Side-chain changes in a minibinder against a DUF309 protein

The target is a DUF309 domain-containing protein from Sneathiella.

Target sequence: MTLLVKEAPYSAADILPQGPMHRRVGDRDCIHAETKRTIELFMGRDDRVSLKSLEKVSLGCVFFEAGYYWEAHEVWEGVWLECLPNSAEKFFLQAMIQLTNAKLKKDLGRFDAAVRLGKLSRALLEQAFSGKVESIYQIRLADITPFFEGFKSNNDI

Starting binder sequence: MTEEELKKEAEKMAEEFSEEYKEMGGKATVESLKMDFWFYYDLEDVPGIKNEEDFRKLLSLAAEELIEIAKKEAEQQ

Computed backbone of the complex, before any changes:
Amino acid sequence: MTLLVKEAPYSAADILPQGPMHRRVGDRDCIHAETKRTIELFMGRDDRVSLKSLEKVSLGCVFFEAGYYWEAHEVWEGVWLECLPNSAEKFFLQAMIQLTNAKLKKDLGRFDAAVRLGKLSRALLEQAFSGKVESIYQIRLADITPFFEGFKSNNDI
Amino acid sequence: MTEEELKKEAEKMAEEFSEEYKEMGGKATVESLKMDFWFYYDLEDVPGIKNEEDFRKLLSLAAEELIEIAKKEAEQQ
Repeated sequence: MTLLVKEAPYSAADILPQGPMHRRVGDRDCIHAETKRTIELFMGRDDRVSLKSLEKVSLGCVFFEAGYYWEAHEVWEGVWLECLPNSAEKFFLQAMIQLTNAKLKKDLGRFDAAVRLGKLSRALLEQAFSGKVESIYQIRLADITPFFEGFKSNNDI
Repeated sequence: MTEEELKKEAEKMAEEFSEEYKEMGGKATVESLKMDFWFYYDLEDVPGIKNEEDFRKLLSLAAEELIEIAKKEAEQQ
């Protein structure tokens, strides 16, 4: 199950650090040195690479599916800042950023915070898709829904 | 919380975060700081905050205050 757009000009191997995953939260200095350079290159701080918004969103998806939630947050925030106010894209990216925050809180054992952020993320995602769009950045609501399974409390529906 | 209590807590939060912000080397907008604060702060850790709406207001005010602190420091260099 992958959120990567099929025609991205890079692969997961081009993006992700080689070797075993360190801790996803709190291991920022080791992982972030490599991923920081990758983000700087692909997010337009180097004129040698120029990605479209769709390709930048997909970069965040590569990090997200691999558990690099801080990196996904940074990438998606960069795109989010350029979105038109009140657009479906802005609500969608805000939802995805808050999902990364929820995942990070869960990894830290902050479960009440994770549940609240998961609910915020879900509400924003539903707002993004409220105009009956089939997809945003080629991602359907159904493609994201499974990532919320870890944030329900025993009493949540 | 009252607006005054929120503002006082926001100033405290901005001051506490100002060294972390400088170490991150960040340029930031109010909107980007608000998004980051959701990671660094939890509702449960702020005394007197009882709901997410007050927490959101607190984070917004803290982001505004932090930008002002950073602006003043840039002017002194």

All structures and the effects of all sequence changes are computed predictions, not measurements.

Introducing Leu43Glu into the binder keeps its predicted affinity about the same. The starting design has no reliable placement on the target, so there are no old contacts to compare. The new glutamate, in a loop, forms a salt bridge with target Arg116, but the pairing brings no evident gain. The starting design remains the parent.

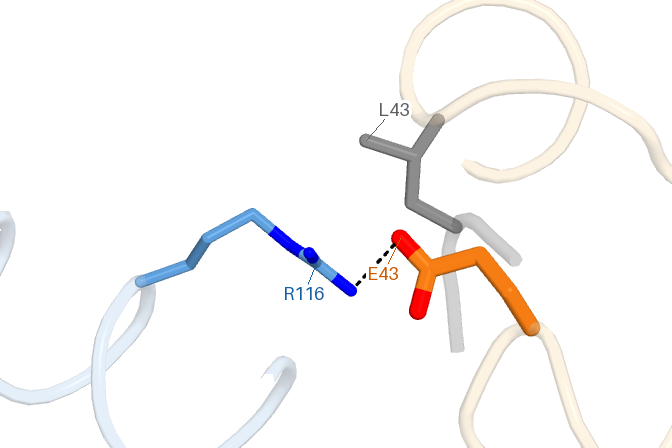
Leu43Glu beside target Arg116, with the old side chain gray, the new one orange and the target's residues blue, as in all close-ups. The close-ups each come from a single predicted structure, whose polar contacts are dashed; a bond that most other predictions lack is treated as absent in the text.

The prediction for Asp42Ala is that it strengthens binding. The loop alanine only grazes target Lys105, Arg110, Ala113 and Arg116. Such a basic neighborhood might seem to suit aspartate, so the contacts do not explain the gain. This mutant becomes the parent.

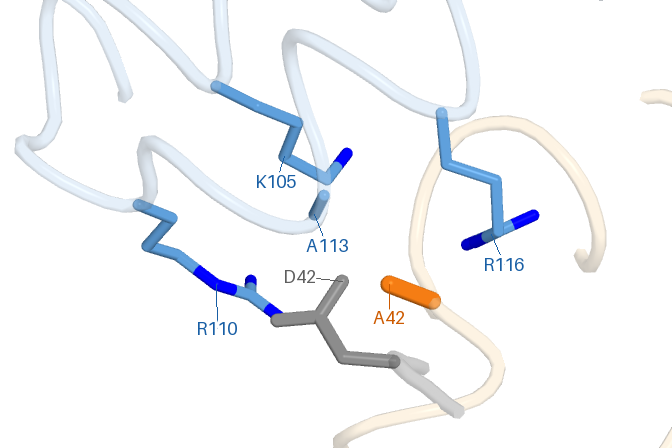
Asp42Ala with target Lys105, Arg110, Ala113 and Arg116.

In this model, Phe39His appears to leave the binder far worse at binding. Phe39, on the binder's second helix, rests against target Trp70, His73, Thr100, Asn101 and Leu104 and has a backbone hydrogen bond to Lys105. The mutant cannot be placed with confidence, which suggests that a smaller, more polar ring fills this site poorly. Phe39 stays.

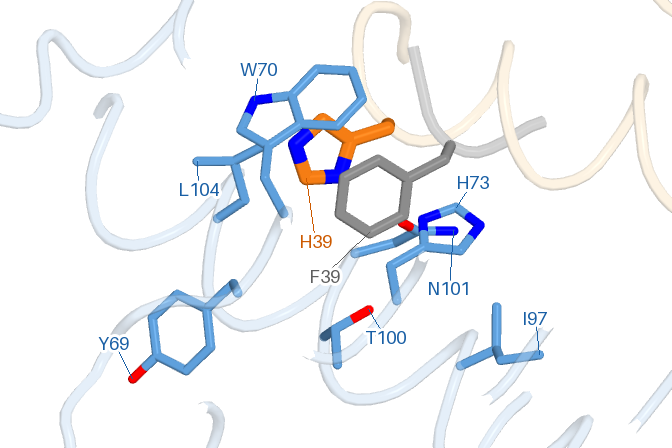
Phe39His among target residues including Trp70, His73, Asn101 and Leu104.

Our model suggests that Glu31Phe greatly hinders recognition of the target. Glu31, also on the second helix, lies against target Trp80 and Leu81 and forms a salt bridge with Lys90. With phenylalanine, no dependable binding geometry emerges. The lost charge or the rigid bulk of the ring may be responsible, and the parent is kept.

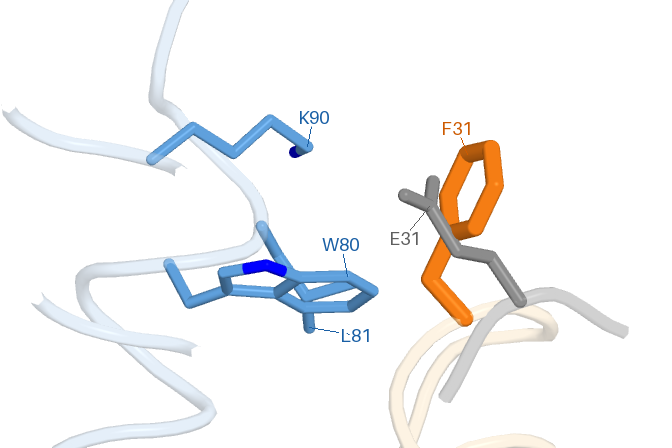
Glu31Phe with target Trp80, Leu81 and Lys90.

With Trp38Arg, the modelled complex seems much more tightly bound. The tryptophan, on the second helix, touches target Gln94, Gln98 and Leu120 and has a backbone hydrogen bond to Asn101. Arginine instead lies against target Leu117, and its backbone bond goes to Lys105. Binder Met35 takes over the bond to target Asn101, and binder Ser32 moves from target Leu81 to Glu77 and Trp80, while binder Glu31 lets go of target Leu81 and Lys90. Exchanging a broad ring for a flexible chain apparently lets the helix seat itself differently. Arg38 is carried forward.

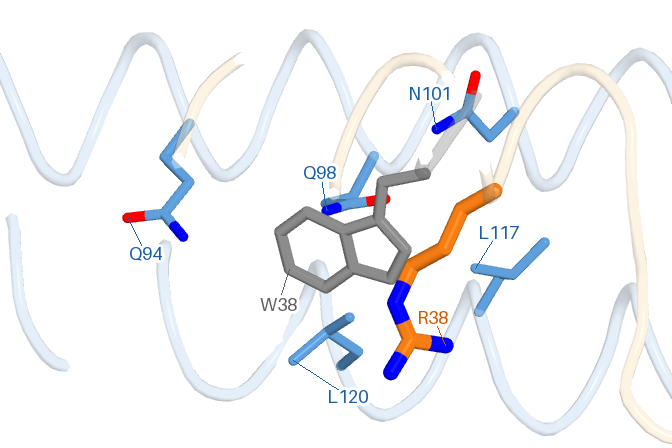
Trp38Arg with target Gln94, Gln98, Asn101, Leu117 and Leu120.

For Glu20Tyr together with Ala28Gly, predicted binding goes up. On the binder's first helix, Glu20 only brushes target Ile31 and Trp70, whereas tyrosine makes a hydrogen bond to Trp70. Binder Met24 also settles against that tryptophan, and binder Tyr40 against target Arg23. Loop position 28 has no lasting contact before or after. The new contacts point toward the tyrosine, but a more flexible loop could contribute too. Both changes enter the parent.

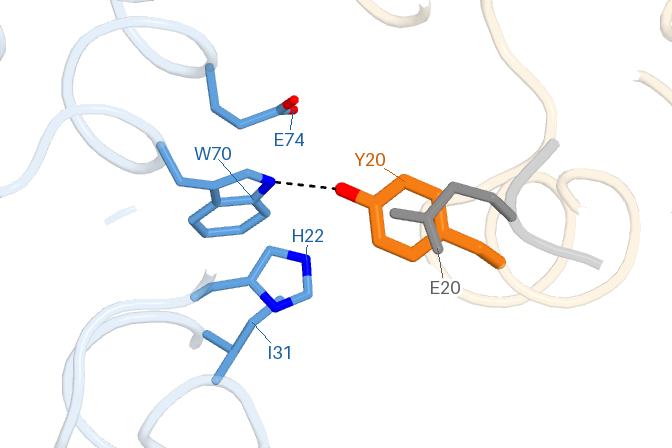
Glu20Tyr with target His22, Ile31, Trp70 and Glu74.

Introducing Glu31Leu and Arg38Glu sharply lowers predicted affinity. Binder Leu31 touches target Trp80 as the glutamate does. Binder Glu38 keeps the backbone bond to target Lys105 and adds a hydrogen bond to Gln98, but gives up arginine's packing against Leu117 and Leu120. Among other shifts, binder Met24 and Tyr40 lose interactions with target Trp70. A new polar bond may be poor compensation for lost packing, although neither change can be blamed alone. The parent stands.

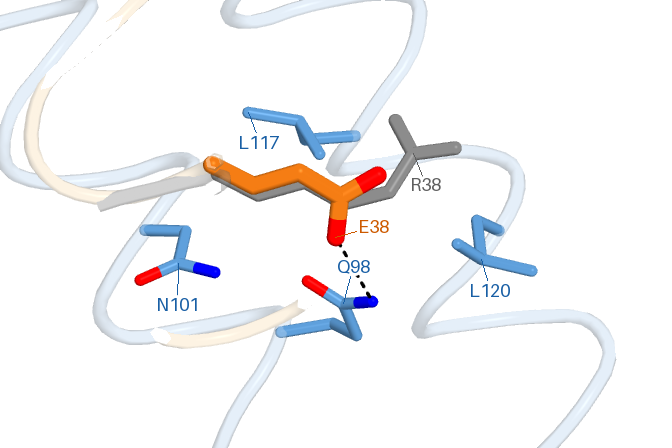
Arg38Glu with target Gln98, Asn101, Leu117 and Leu120.

The expectation for Glu16Leu with Arg38His is weaker binding. Position 16, on the first helix, only skims target Val25 with either side chain. Binder His38 retains the contacts with target Lys105 and Leu117 but touches Asn101 in place of Leu120, and binder Tyr40 leaves target Arg23. Histidine's shorter reach is a plausible cause, though the paired change leaves this open. Neither is kept.

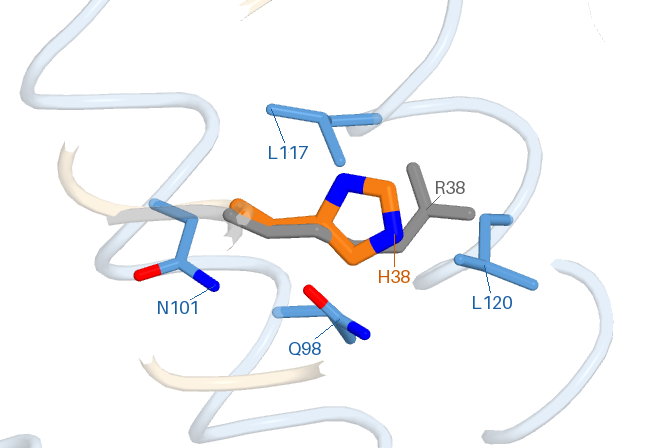
Arg38His with target Gln98, Asn101, Leu117 and Leu120.

In this model, Phe39Val appears to make a much poorer binder. The parent's ring nestles among target Arg23, Tyr69, Trp70, Asn101 and Leu104, while valine preserves only the backbone bond to Lys105. The losses spread, as binder Phe17, Tyr20 and Ser32 give up interactions with target Val25, Trp70 and Glu77, respectively. Hydrophobic character without sufficient size seems inadequate here, and the parent keeps phenylalanine.

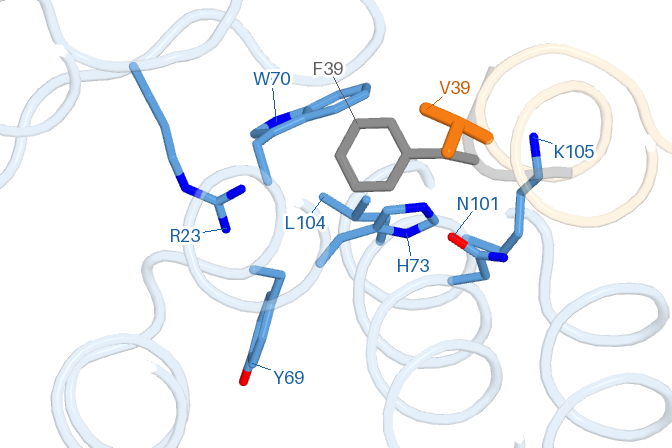
Phe39Val among target residues including Arg23, Tyr69, Trp70 and Leu104.

Our model suggests that Glu31Arg severely impairs recognition. In the parent, binder Glu31 simply leans on target Trp80, yet the arginine mutant finds no reliable placement and is set aside. The earlier salt bridge is already absent, so its loss cannot be the reason. The position may prefer an acid or a compact polar group, but the packing contact does not show why.

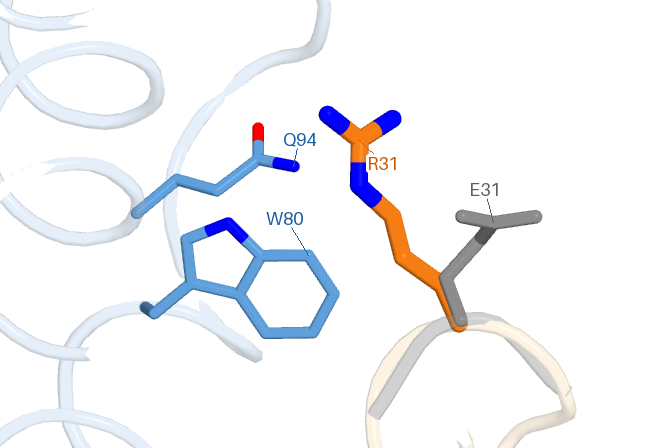
Glu31Arg laid onto the parent's pose, with target Trp80 and Gln94.

With Met24Leu and Arg38Leu, the modelled complex seems far more loosely bound. Binder Met24 rests on target Trp70, whereas leucine in this first-helix position scarcely reaches target Arg45 and Glu74. Binder Leu38 holds on to target Lys105 and Leu117 but misses Leu120. Binder Tyr40 shifts its packing from target Arg23 and Arg24 to Arg28 and Trp70, and binder Phe17 leaves target Val25. Either leucine may be too short for its site, and both are discarded.

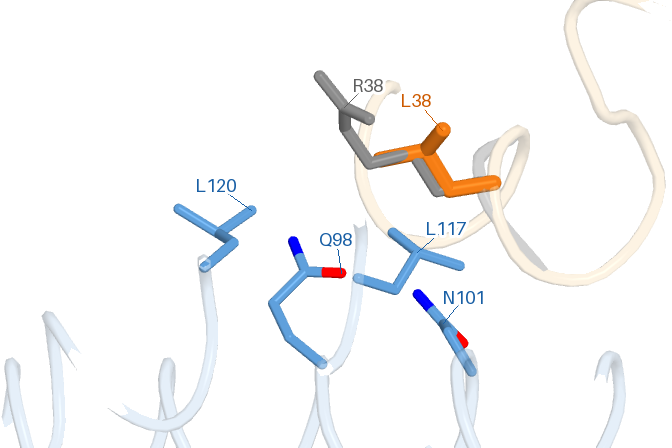
Arg38Leu with target Gln98, Asn101, Leu117 and Leu120.

When Phe39His is made in the present parent, predicted binding drops steeply. Here histidine occupies the phenylalanine's site, touching target Tyr69, Trp70 and Leu104, keeping the backbone bond to Lys105 and forming a hydrogen bond to Asn101. It no longer meets target Arg23. Binder Tyr20 and Tyr40 gain packing against target Trp70, but binder Phe17 and Tyr40 part from target Val25 and Arg24, respectively. The hydrogen bond probably fails to repay the cost of burying a polar ring. Phe39 again stays.

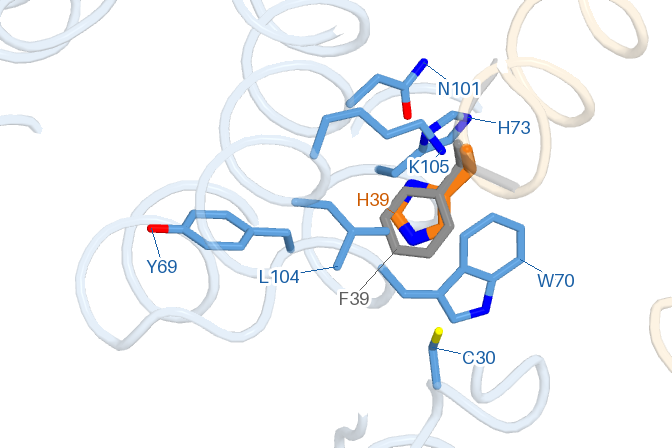
Phe39His among target residues including Tyr69, Trp70, Asn101 and Leu104.

Introducing Met35Leu and Asp45Leu greatly lowers computed affinity. In the parent, Met35 on the second helix fits against target Trp80, Gln94 and Ile97, and loop residue Asp45 forms a salt bridge with target Arg110. The mutant has no trustworthy bound arrangement and is dropped. A branched chain may fit less well than pliable methionine, and leucine cannot replace an ion pair, but these effects cannot be separated.

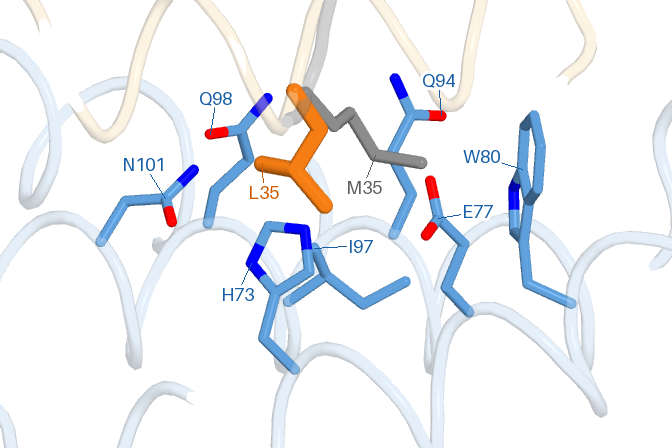
Met35Leu laid onto the parent's pose, with target residues including Trp80, Gln94 and Ile97.

The prediction for Phe17Tyr with Tyr20Phe is stronger binding. On the first helix, position 17 touches target Val25 with either ring. Position 20 surrenders its hydrogen bond to target Trp70 and instead lies against His22, Val25, Gly26 and Ile31. Binder Glu23 gains contact with target Arg28, and binder Met24 with target Ile31 and Lys36. Broader packing seems to outweigh the lost bond, although Tyr17 may share the credit. This mutant becomes the parent.

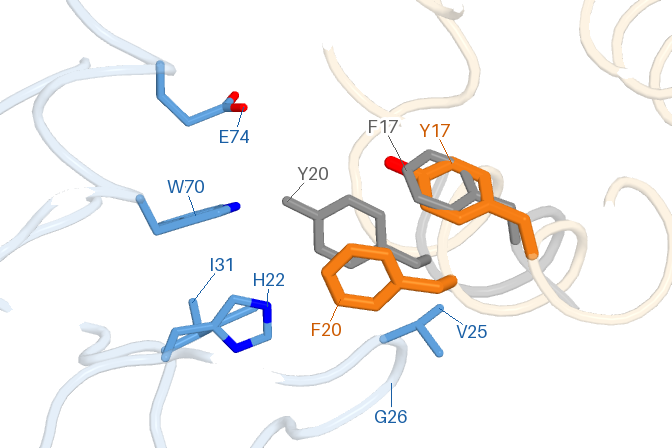
Tyr20Phe and Phe17Tyr with target residues including His22, Val25, Ile31 and Trp70.

In this model, Asp36Asn with Leu43Asp appears to leave the binder much less able to bind. Asp36, on the second helix, makes a hydrogen bond to target His73 close to the acidic Glu74 and Glu77, and binder Leu43 lies along target Arg116. An amide might ease the repulsion, and a new acid might pair with the arginine, yet the mutant cannot be placed reliably. Either a disturbed hydrogen bond or lost packing could be the cause. The parent is retained.

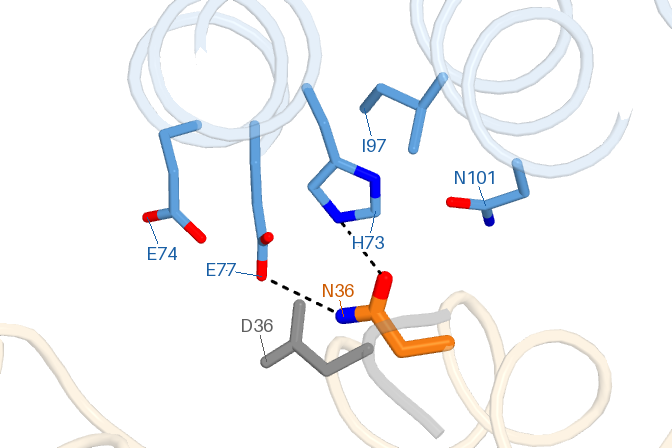
Asp36Asn with target residues including His73, Glu74 and Glu77.

Our model suggests that Phe20Met with Leu43Lys strongly hinders recognition. The changes remove the ring that covers target His22, Val25, Gly26 and Ile31, and put a positive charge where leucine meets target Arg116. No confident arrangement results, so poorer packing and charge repulsion both remain possible explanations. Neither change is adopted.

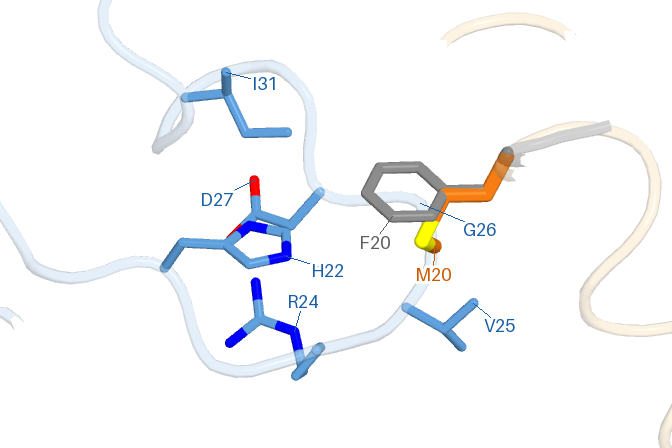
Phe20Met laid onto the parent's pose, with target residues including His22, Val25, Gly26 and Ile31.

The best design overall carries Phe17Tyr, Glu20Phe, Ala28Gly, Trp38Arg and Asp42Ala. It has a confidently modelled interface and is predicted to bind far better than the starting design.

Final binder sequence: MTEEELKKEAEKMAEEYSEFYKEMGGKGTVESLKMDFRFYYALEDVPGIKNEEDFRKLLSLAAEELIEIAKKEAEQQ

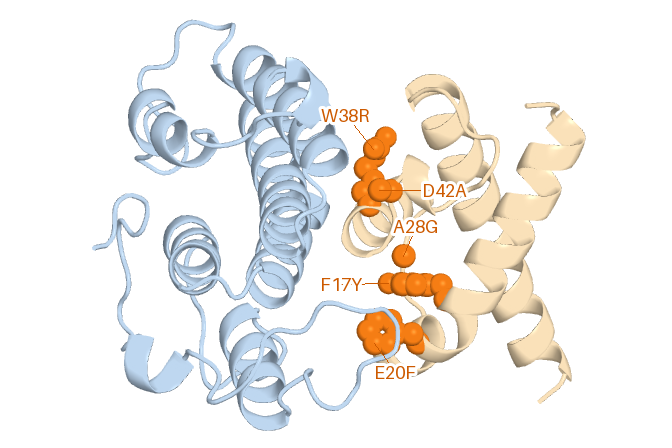
The whole final complex, with the target pale blue, the binder pale orange and the side chains that differ from the start as orange spheres.

The predictions favor an interface built on the binder's second helix. Position 39 needs a large nonpolar ring against target Tyr69, Trp70 and Leu104, where both histidine and valine fare badly. Binder position 38 does best with arginine, whose long, flexible chain reaches target Leu117 and Leu120, and binder position 31 with glutamate beside target Trp80. Evidence from paired changes, which is less certain, supports keeping binder Met35 against target Trp80 and Ile97, and binder Asp36 bonded to target His73.

With the same caution, the first helix is best served by aromatic residues at 17 and 20 around target Val25, and by Met24 against target Ile31 and Trp70. In the loop after the second helix, the predictions favor alanine over aspartate at 42, and tentatively Leu43 and Asp45 facing target Arg116 and Arg110. They argue against a bulky tryptophan at binder position 38, phenylalanine or arginine at 31, and trading well-fitted packing for an extra hydrogen bond.